# Mutating a minibinder against a SnoaL-like domain-containing protein

The target is a SnoaL-like domain-containing protein.

Target sequence: MSLSVTGDKLNGMTENTTAHTTDHTTGTTFRPAGPPLPTWPAAPAPDTPSAVVTALWARMQARDWSGVAALLAPDAVVDWPVSAERLPDREAYVAVNAAYPEGWTVHEPRVIAQGSTVVSEVRVDHEEVGTHVAVSFWTVENGLITSGREYWTMPGSDPSPPWRAHHVRPL

Starting binder: PQFVYSPGVPPETLVKMFLLMMFAAEGDGSMEDYFEEFIEFYKRVKGREVSEEEERELRELFEKNFERIRERVRRRAA

The predicted pose of the binder on its target:
Amino acid sequence: MSLSVTGDKLNGMTENTTAHTTDHTTGTTFRPAGPPLPTWPAAPAPDTPSAVVTALWARMQARDWSGVAALLAPDAVVDWPVSAERLPDREAYVAVNAAYPEGWTVHEPRVIAQGSTVVSEVRVDHEEVGTHVAVSFWTVENGLITSGREYWTMPGSDPSPPWRAHHVRPL
Amino acid sequence: PQFVYSPGVPPETLVKMFLLMMFAAEGDGSMEDYFEEFIEFYKRVKGREVSEEEERELRELFEKNFERIRERVRRRAA
Repeated sequence: MSLSVTGDKLNGMTENTTAHTTDHTTGTTFRPAGPPLPTWPAAPAPDTPSAVVTALWARMQARDWSGVAALLAPDAVVDWPVSAERLPDREAYVAVNAAYPEGWTVHEPRVIAQGSTVVSEVRVDHEEVGTHVAVSFWTVENGLITSGREYWTMPGSDPSPPWRAHHVRPL
Repeated sequence: PQFVYSPGVPPETLVKMFLLMMFAAEGDGSMEDYFEEFIEFYKRVKGREVSEEEERELRELFEKNFERIRERVRRRAA
């Protein structure tokens, strides 16, 4: 098992149990792991609204930020209603996601489309802080995202109040 | 991606989220300075003041995670 002993103590990385994950004997000096790659298919040149959104998440997982930018109109607006924030253009959207602290994995999204409207549901697991799920509504025109409305959630962060506790079961 | 900051997020998870963002954005700060900022952030998330007992518990969580998260962020940035 290649739990490499390259002297770096992998914080929070369970390099461990993913059975086959250690790349640390590569490179000489420092970078223990390359950018993650998606494990699900996505088109390199997407030509439908659903393919655009599938590629968005695949490129996000790959940290292919120029490839992410290529899927958005320059003035695409993405709203985050839960925090009441607006990402006013492509540059803001890419910058915020690129700055997100590493340790996260994007899983294959569920994607459905009707015309130019696409909805994606995606799970993102962060090694330190756990699971987040986003449901996002996208508008795609001429192969580019022109707007989004994205609801980020953390399962379990809204505990069941006493009045309904005996009616529910855990997920 | 976006971290979710709500009252129901476990305290240690809020500590980790805070440290991850601060080290990624601000770089190295002292534990005491970052803890002071964290407490103000935590009060905003909870919408209330923090008792001396709770502050002590949060400090323990903060100290537990400070160096480990700092090293983790540095390694991934290198």

All structures and binding outcomes here are predicted by computation, and none has been measured.

## The helices and the target loops

The first variant is L20F+R75L. Binder Leu20, in helix 1, sits against target Pro101, His126 and Glu128, while Arg75 in helix 3 only grazes the target. This ranks worse than the starting design, which remains the reference (the best design so far). Phe20 reaches the same residues, but the binder shifts and its Lys16 loses a hydrogen bond. The ring may be too bulky here.

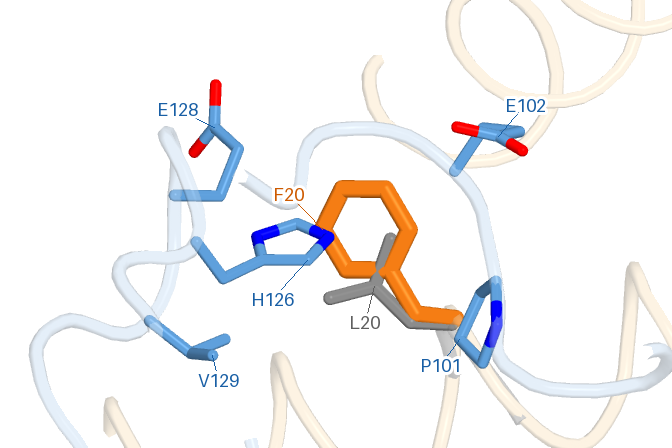
L20F near target Pro101, His126 and Glu128, with the old binder overlaid on the new pose, the old side chain gray, the new one orange and target residues blue. Here and below, any dashes link polar atoms that lie close in one sampled model; the text goes by what most predictions agree on, which may be fewer bonds.

K16N+I69R changes two binder residues that lean on target Glu128, with Lys16 also hydrogen bonding to its backbone. Predicted affinity decreases sharply. Asn16 hardly reaches the target, and although Arg69 forms a salt bridge with Glu128, binder Arg72 and Arg76 lose contacts. One added charge pair apparently cannot repay the disruption around it.

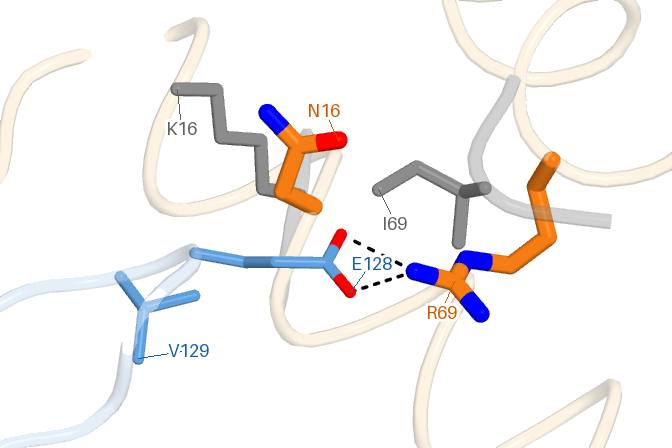
K16N+I69R beside target Glu128 and Val129.

## The N-terminus and helix 1

In P1M+A25F, binder Pro1 starts among target Asn97, Tyr100, Trp104 and Trp152, while Ala25 in helix 1 has no stable partner. The predicted effect is positive, and this becomes the reference. Met1 keeps those neighbors and adds a backbone hydrogen bond to Asn97. Phe25 reaches target Val5 and Ala99 and bonds backbone to backbone with target Lys9. Either mutation could help by burying more nonpolar surface.

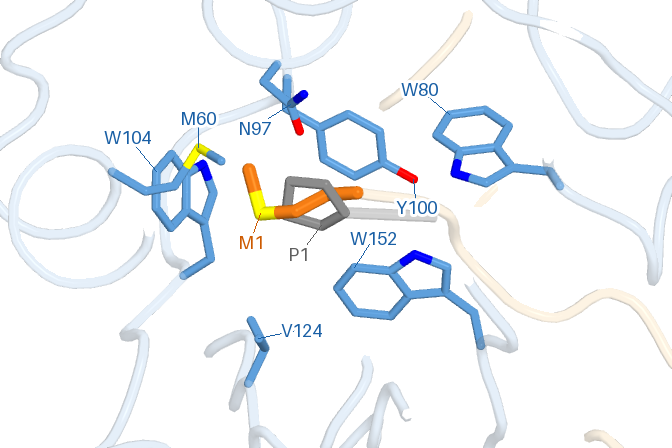
P1M among target Asn97, Tyr100, Trp104 and Trp152.

E26N removes a charge from helix 1, where Glu26 just brushes target Lys9. The ranking is about level, so Glu26 stays. Asn26 finds no lasting contact, suggesting that this position contributes little.

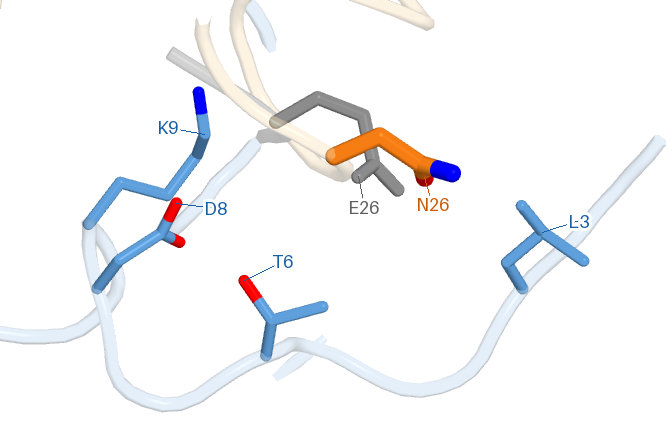
E26N near target Asp8 and Lys9.

M1P+M21I restores the original proline in place of Met1, which lies among the target's aromatic rings, and replaces binder Met21, which rests on target Tyr100 and Pro101. The variant ranks worse. Pro1 lacks the hydrogen bond to target Asn97, and Ile21 trades Tyr100 for target Leu10. Either loss could be responsible.

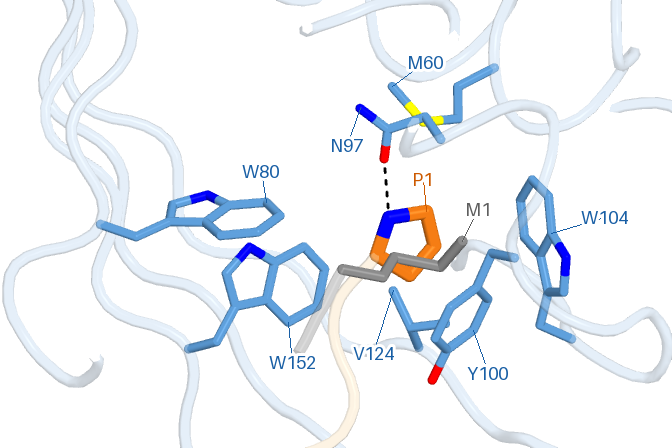
M1P surrounded by target Asn97, Tyr100, Trp104 and Trp152.

Next is M17Y+L20I in helix 1. Met17 touches target Val129 and Met154, and Leu20 still meets Pro101, His126 and Glu128. The predicted effect is negative. Tyr17 loses Met154, Ile20 loses His126, and binder Phe3 comes away from target Tyr100. Since both variants at position 20 fall behind, leucine's shape may matter, though neither isolates it.

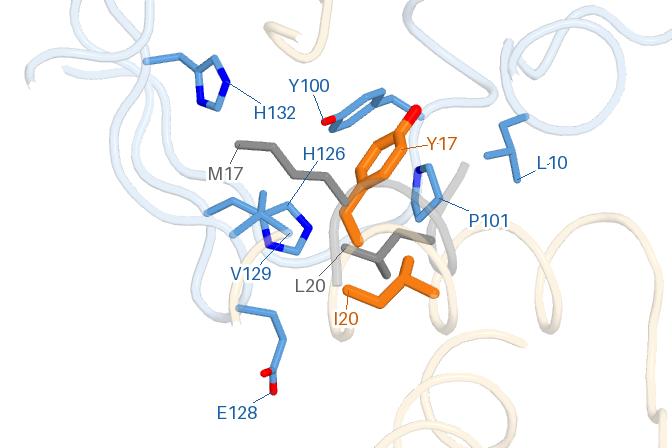
M17Y+L20I facing target Pro101, His126, Glu128 and Val129.

Q2F+M17V again replaces Met17, along with binder Gln2, which lies against target Trp80 and Trp152 and hydrogen bonds to Ser83. It ranks far worse. Phe2 contacts target Tyr100 and Trp152, giving up Trp80 and the hydrogen bond, while Val17 no longer reaches target Met154. Losing a polar anchor and shortening a nonpolar side chain plausibly both hurt.

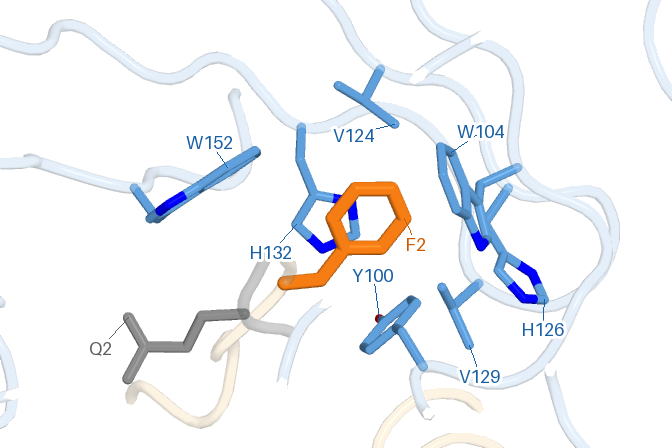
Q2F near target Tyr100, Trp104 and Trp152.

## The end of helix 1 and the charged face of helix 3

F25I+R76N alters binder Phe25, which contacts target Val5, Lys9 and Ala99, and binder Arg76, which rests on target Glu102 and forms a salt bridge with Glu127. Predicted affinity is essentially unchanged, and the reference stands. Ile25 touches target Leu10 instead, and Asn76 keeps Glu102 without the salt bridge. Neither the ring nor that charge seems essential, unless their effects cancel.

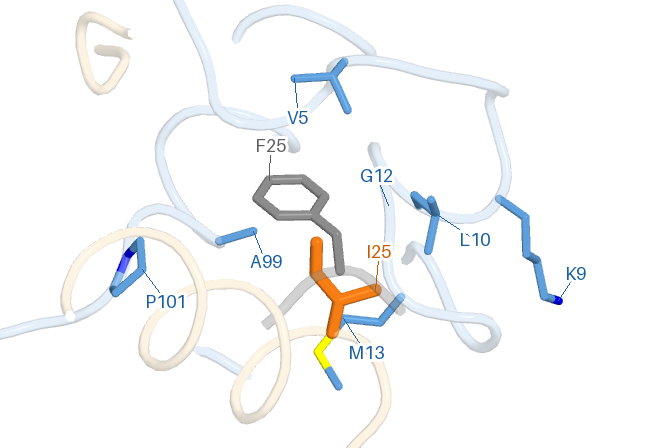
F25I near target Val5, Lys9, Leu10 and Ala99.

R72L replaces a binder arginine that forms salt bridges with target Glu127 and Glu128. It ranks about the same and is not kept. Leu72 loses both bridges but still lies against Glu128, while binder Arg76 gains a hydrogen bond to the backbone of target Glu102. Surface salt bridges often give little net benefit because water competes for the charges, which may apply here.

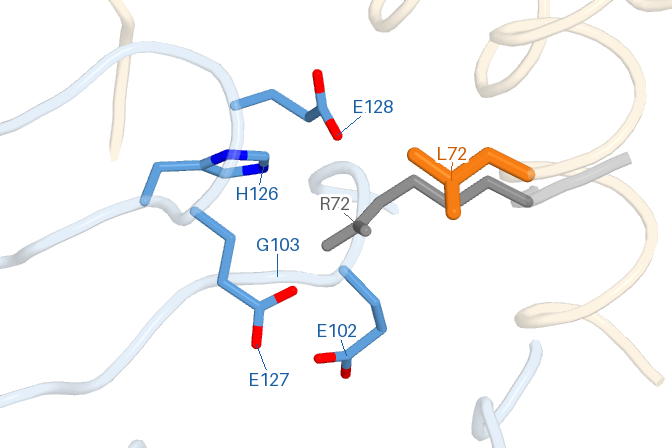
R72L beside target Glu102, Glu127 and Glu128.

## The N-terminal loop and the helix contacts

S6G removes a side chain from the binder's N-terminal loop, where Ser6 hydrogen bonds to target Ser157. Predicted affinity increases, making this the new reference. Gly6 bonds to Ser157 through its backbone, binder Pro7 settles on target Pro159, and binder Val9 meets Ser157. Glycine's wider range of backbone angles probably lets the loop fit more closely.

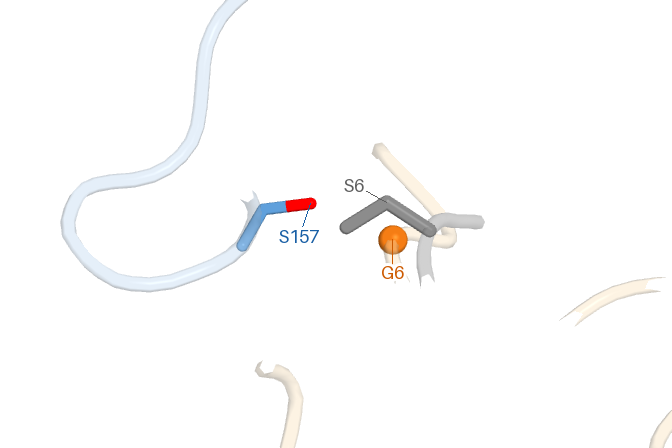
S6G next to target Ser157.

Q2F+P7T changes the same loop, where Gln2 touches target Trp80 and Trp152, and Pro7 touches Pro159. The pair ranks worse. Phe2 keeps both tryptophans this time, but Thr7 makes only glancing contact. Losing proline's packing and rigidity is a plausible cause, although Phe2 may share the blame.

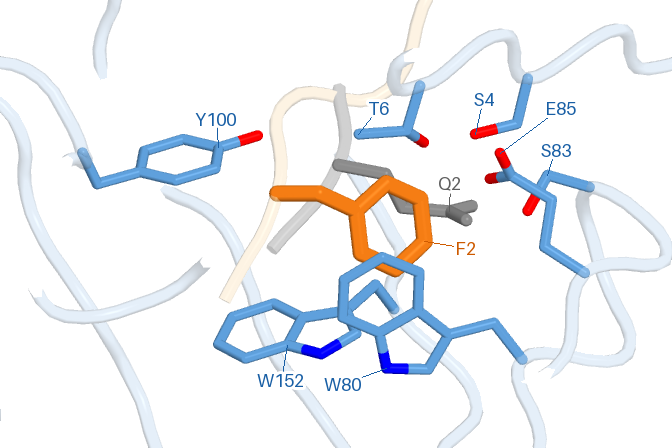
Q2F among target Trp80, Ser83, Glu85 and Trp152.

R72K+R76K swaps two helix 3 arginines that together engage target Glu102, Glu127 and Glu128. The predicted effect is neutral, so the arginines remain. The lysines make the same salt bridges, suggesting that this acidic patch has no particular need for arginine.

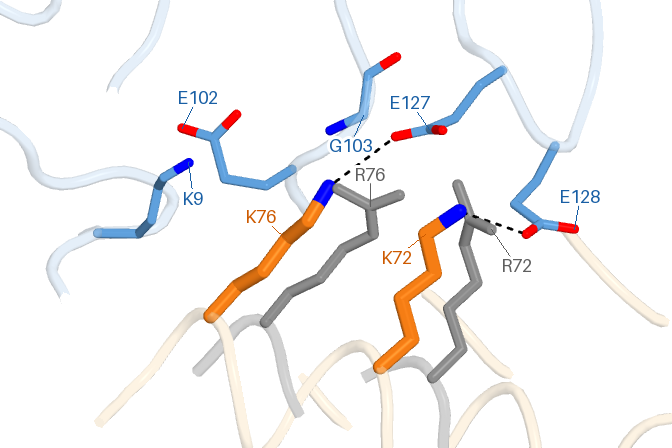
R72K+R76K facing target Glu102, Glu127 and Glu128.

Q2H+I69D combines a mutation at binder Gln2, beside target Trp80 and Trp152, with one at binder Ile69, which leans on target Glu128. The predicted effect is strongly negative. His2 keeps both tryptophans and hydrogen bonds to target Ser83, but Asp69 has no stable contact, and binder Lys16 stops packing against Glu128. Repulsion between aspartate and the acidic patch is the likeliest explanation, though His2 cannot be cleared.

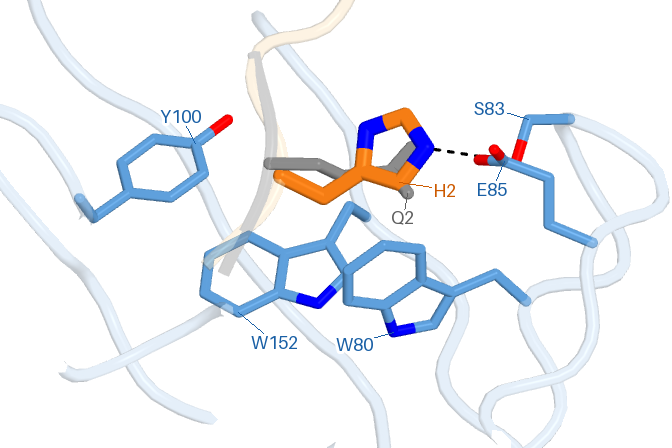
Q2H near target Trp80, Ser83 and Trp152.

In M1I+M21E, binder Met1 starts against target Met60, Asn97, Tyr100, Trp104 and Trp152, and binder Met21 against Tyr100 and Pro101. This ranks better and becomes the reference. Ile1 keeps the nonpolar contacts and the backbone bond to Asn97. Glu21 and the backbone of binder Phe3 hydrogen bond to Tyr100, and binder Gln2 bonds to target Ser83 and Glu85. These polar contacts may explain the gain, but neither mutation can be credited alone.

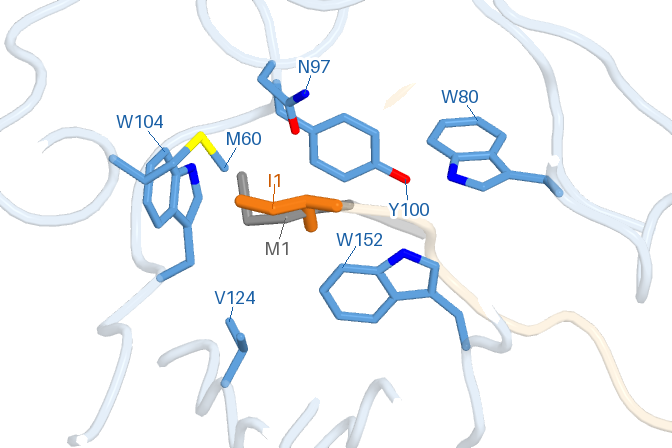
M1I among target Met60, Asn97, Tyr100, Trp104 and Trp152.

K16R replaces the helix 1 lysine that now forms a salt bridge with target Glu128. Predicted affinity holds about steady, and Lys16 stays. Arg16 keeps the bridge and adds a hydrogen bond to the Glu128 backbone, so either positive side chain seems to serve.

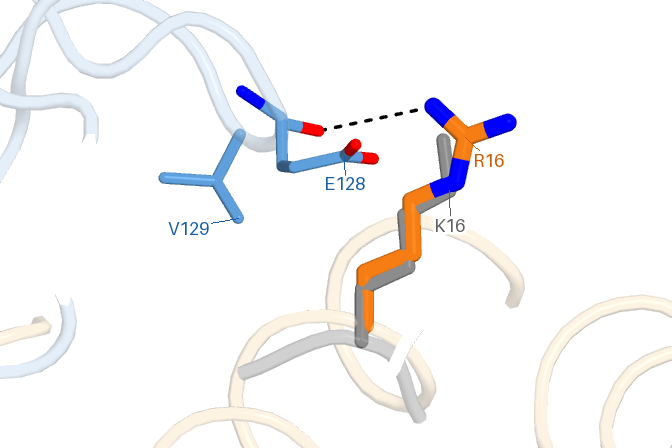
K16R beside target Glu128 and Val129.

## The whole interface

The best design carries P1I+S6G+M21E+A25F relative to the start. It ranks far better than the starting binder, and its interface is predicted with confidence.

Final sequence: IQFVYGPGVPPETLVKMFLLEMFAFEGDGSMEDYFEEFIEFYKRVKGREVSEEEERELRELFEKNFERIRERVRRRAA

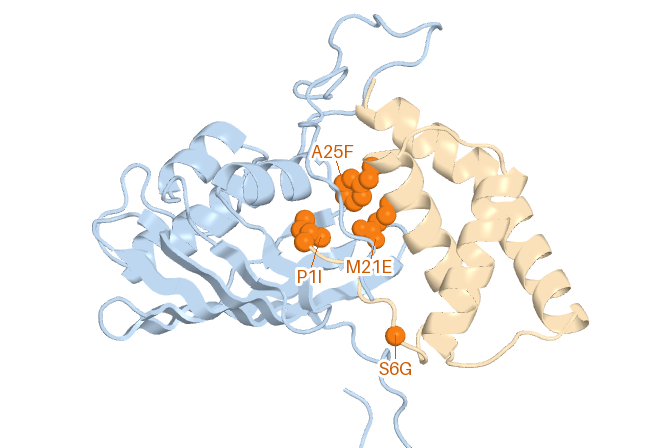
The final complex, with the target pale blue, the binder pale orange and side chains that differ from the start as orange spheres.

The predictions favor an N-terminal loop that fits closely against the target's aromatic surface. Binder position 1 suits isoleucine or methionine, with its backbone bonded to target Asn97. Glutamine at 2 combines tryptophan packing with hydrogen bonds, and glycine at 6 is the only improvement traced to a single mutation. Binder Phe3 and Val4 supply packing and backbone bonds, but remain untested.

Along helix 1, the favored set is a positive charge at 16, methionine at 17, leucine at 20, glutamate at 21 facing target Tyr100, and a sizable nonpolar residue at 25. Helix 3 does best with isoleucine at 69, while positions 72 and 76 tolerate the substitutions tried.

The predictions argue against charges at 69, asparagine at 16, aromatic rings at 2, threonine at 7, and aromatic or beta-branched residues at 17 and 20. Each of those warnings comes from paired mutations, so the individual blame remains uncertain.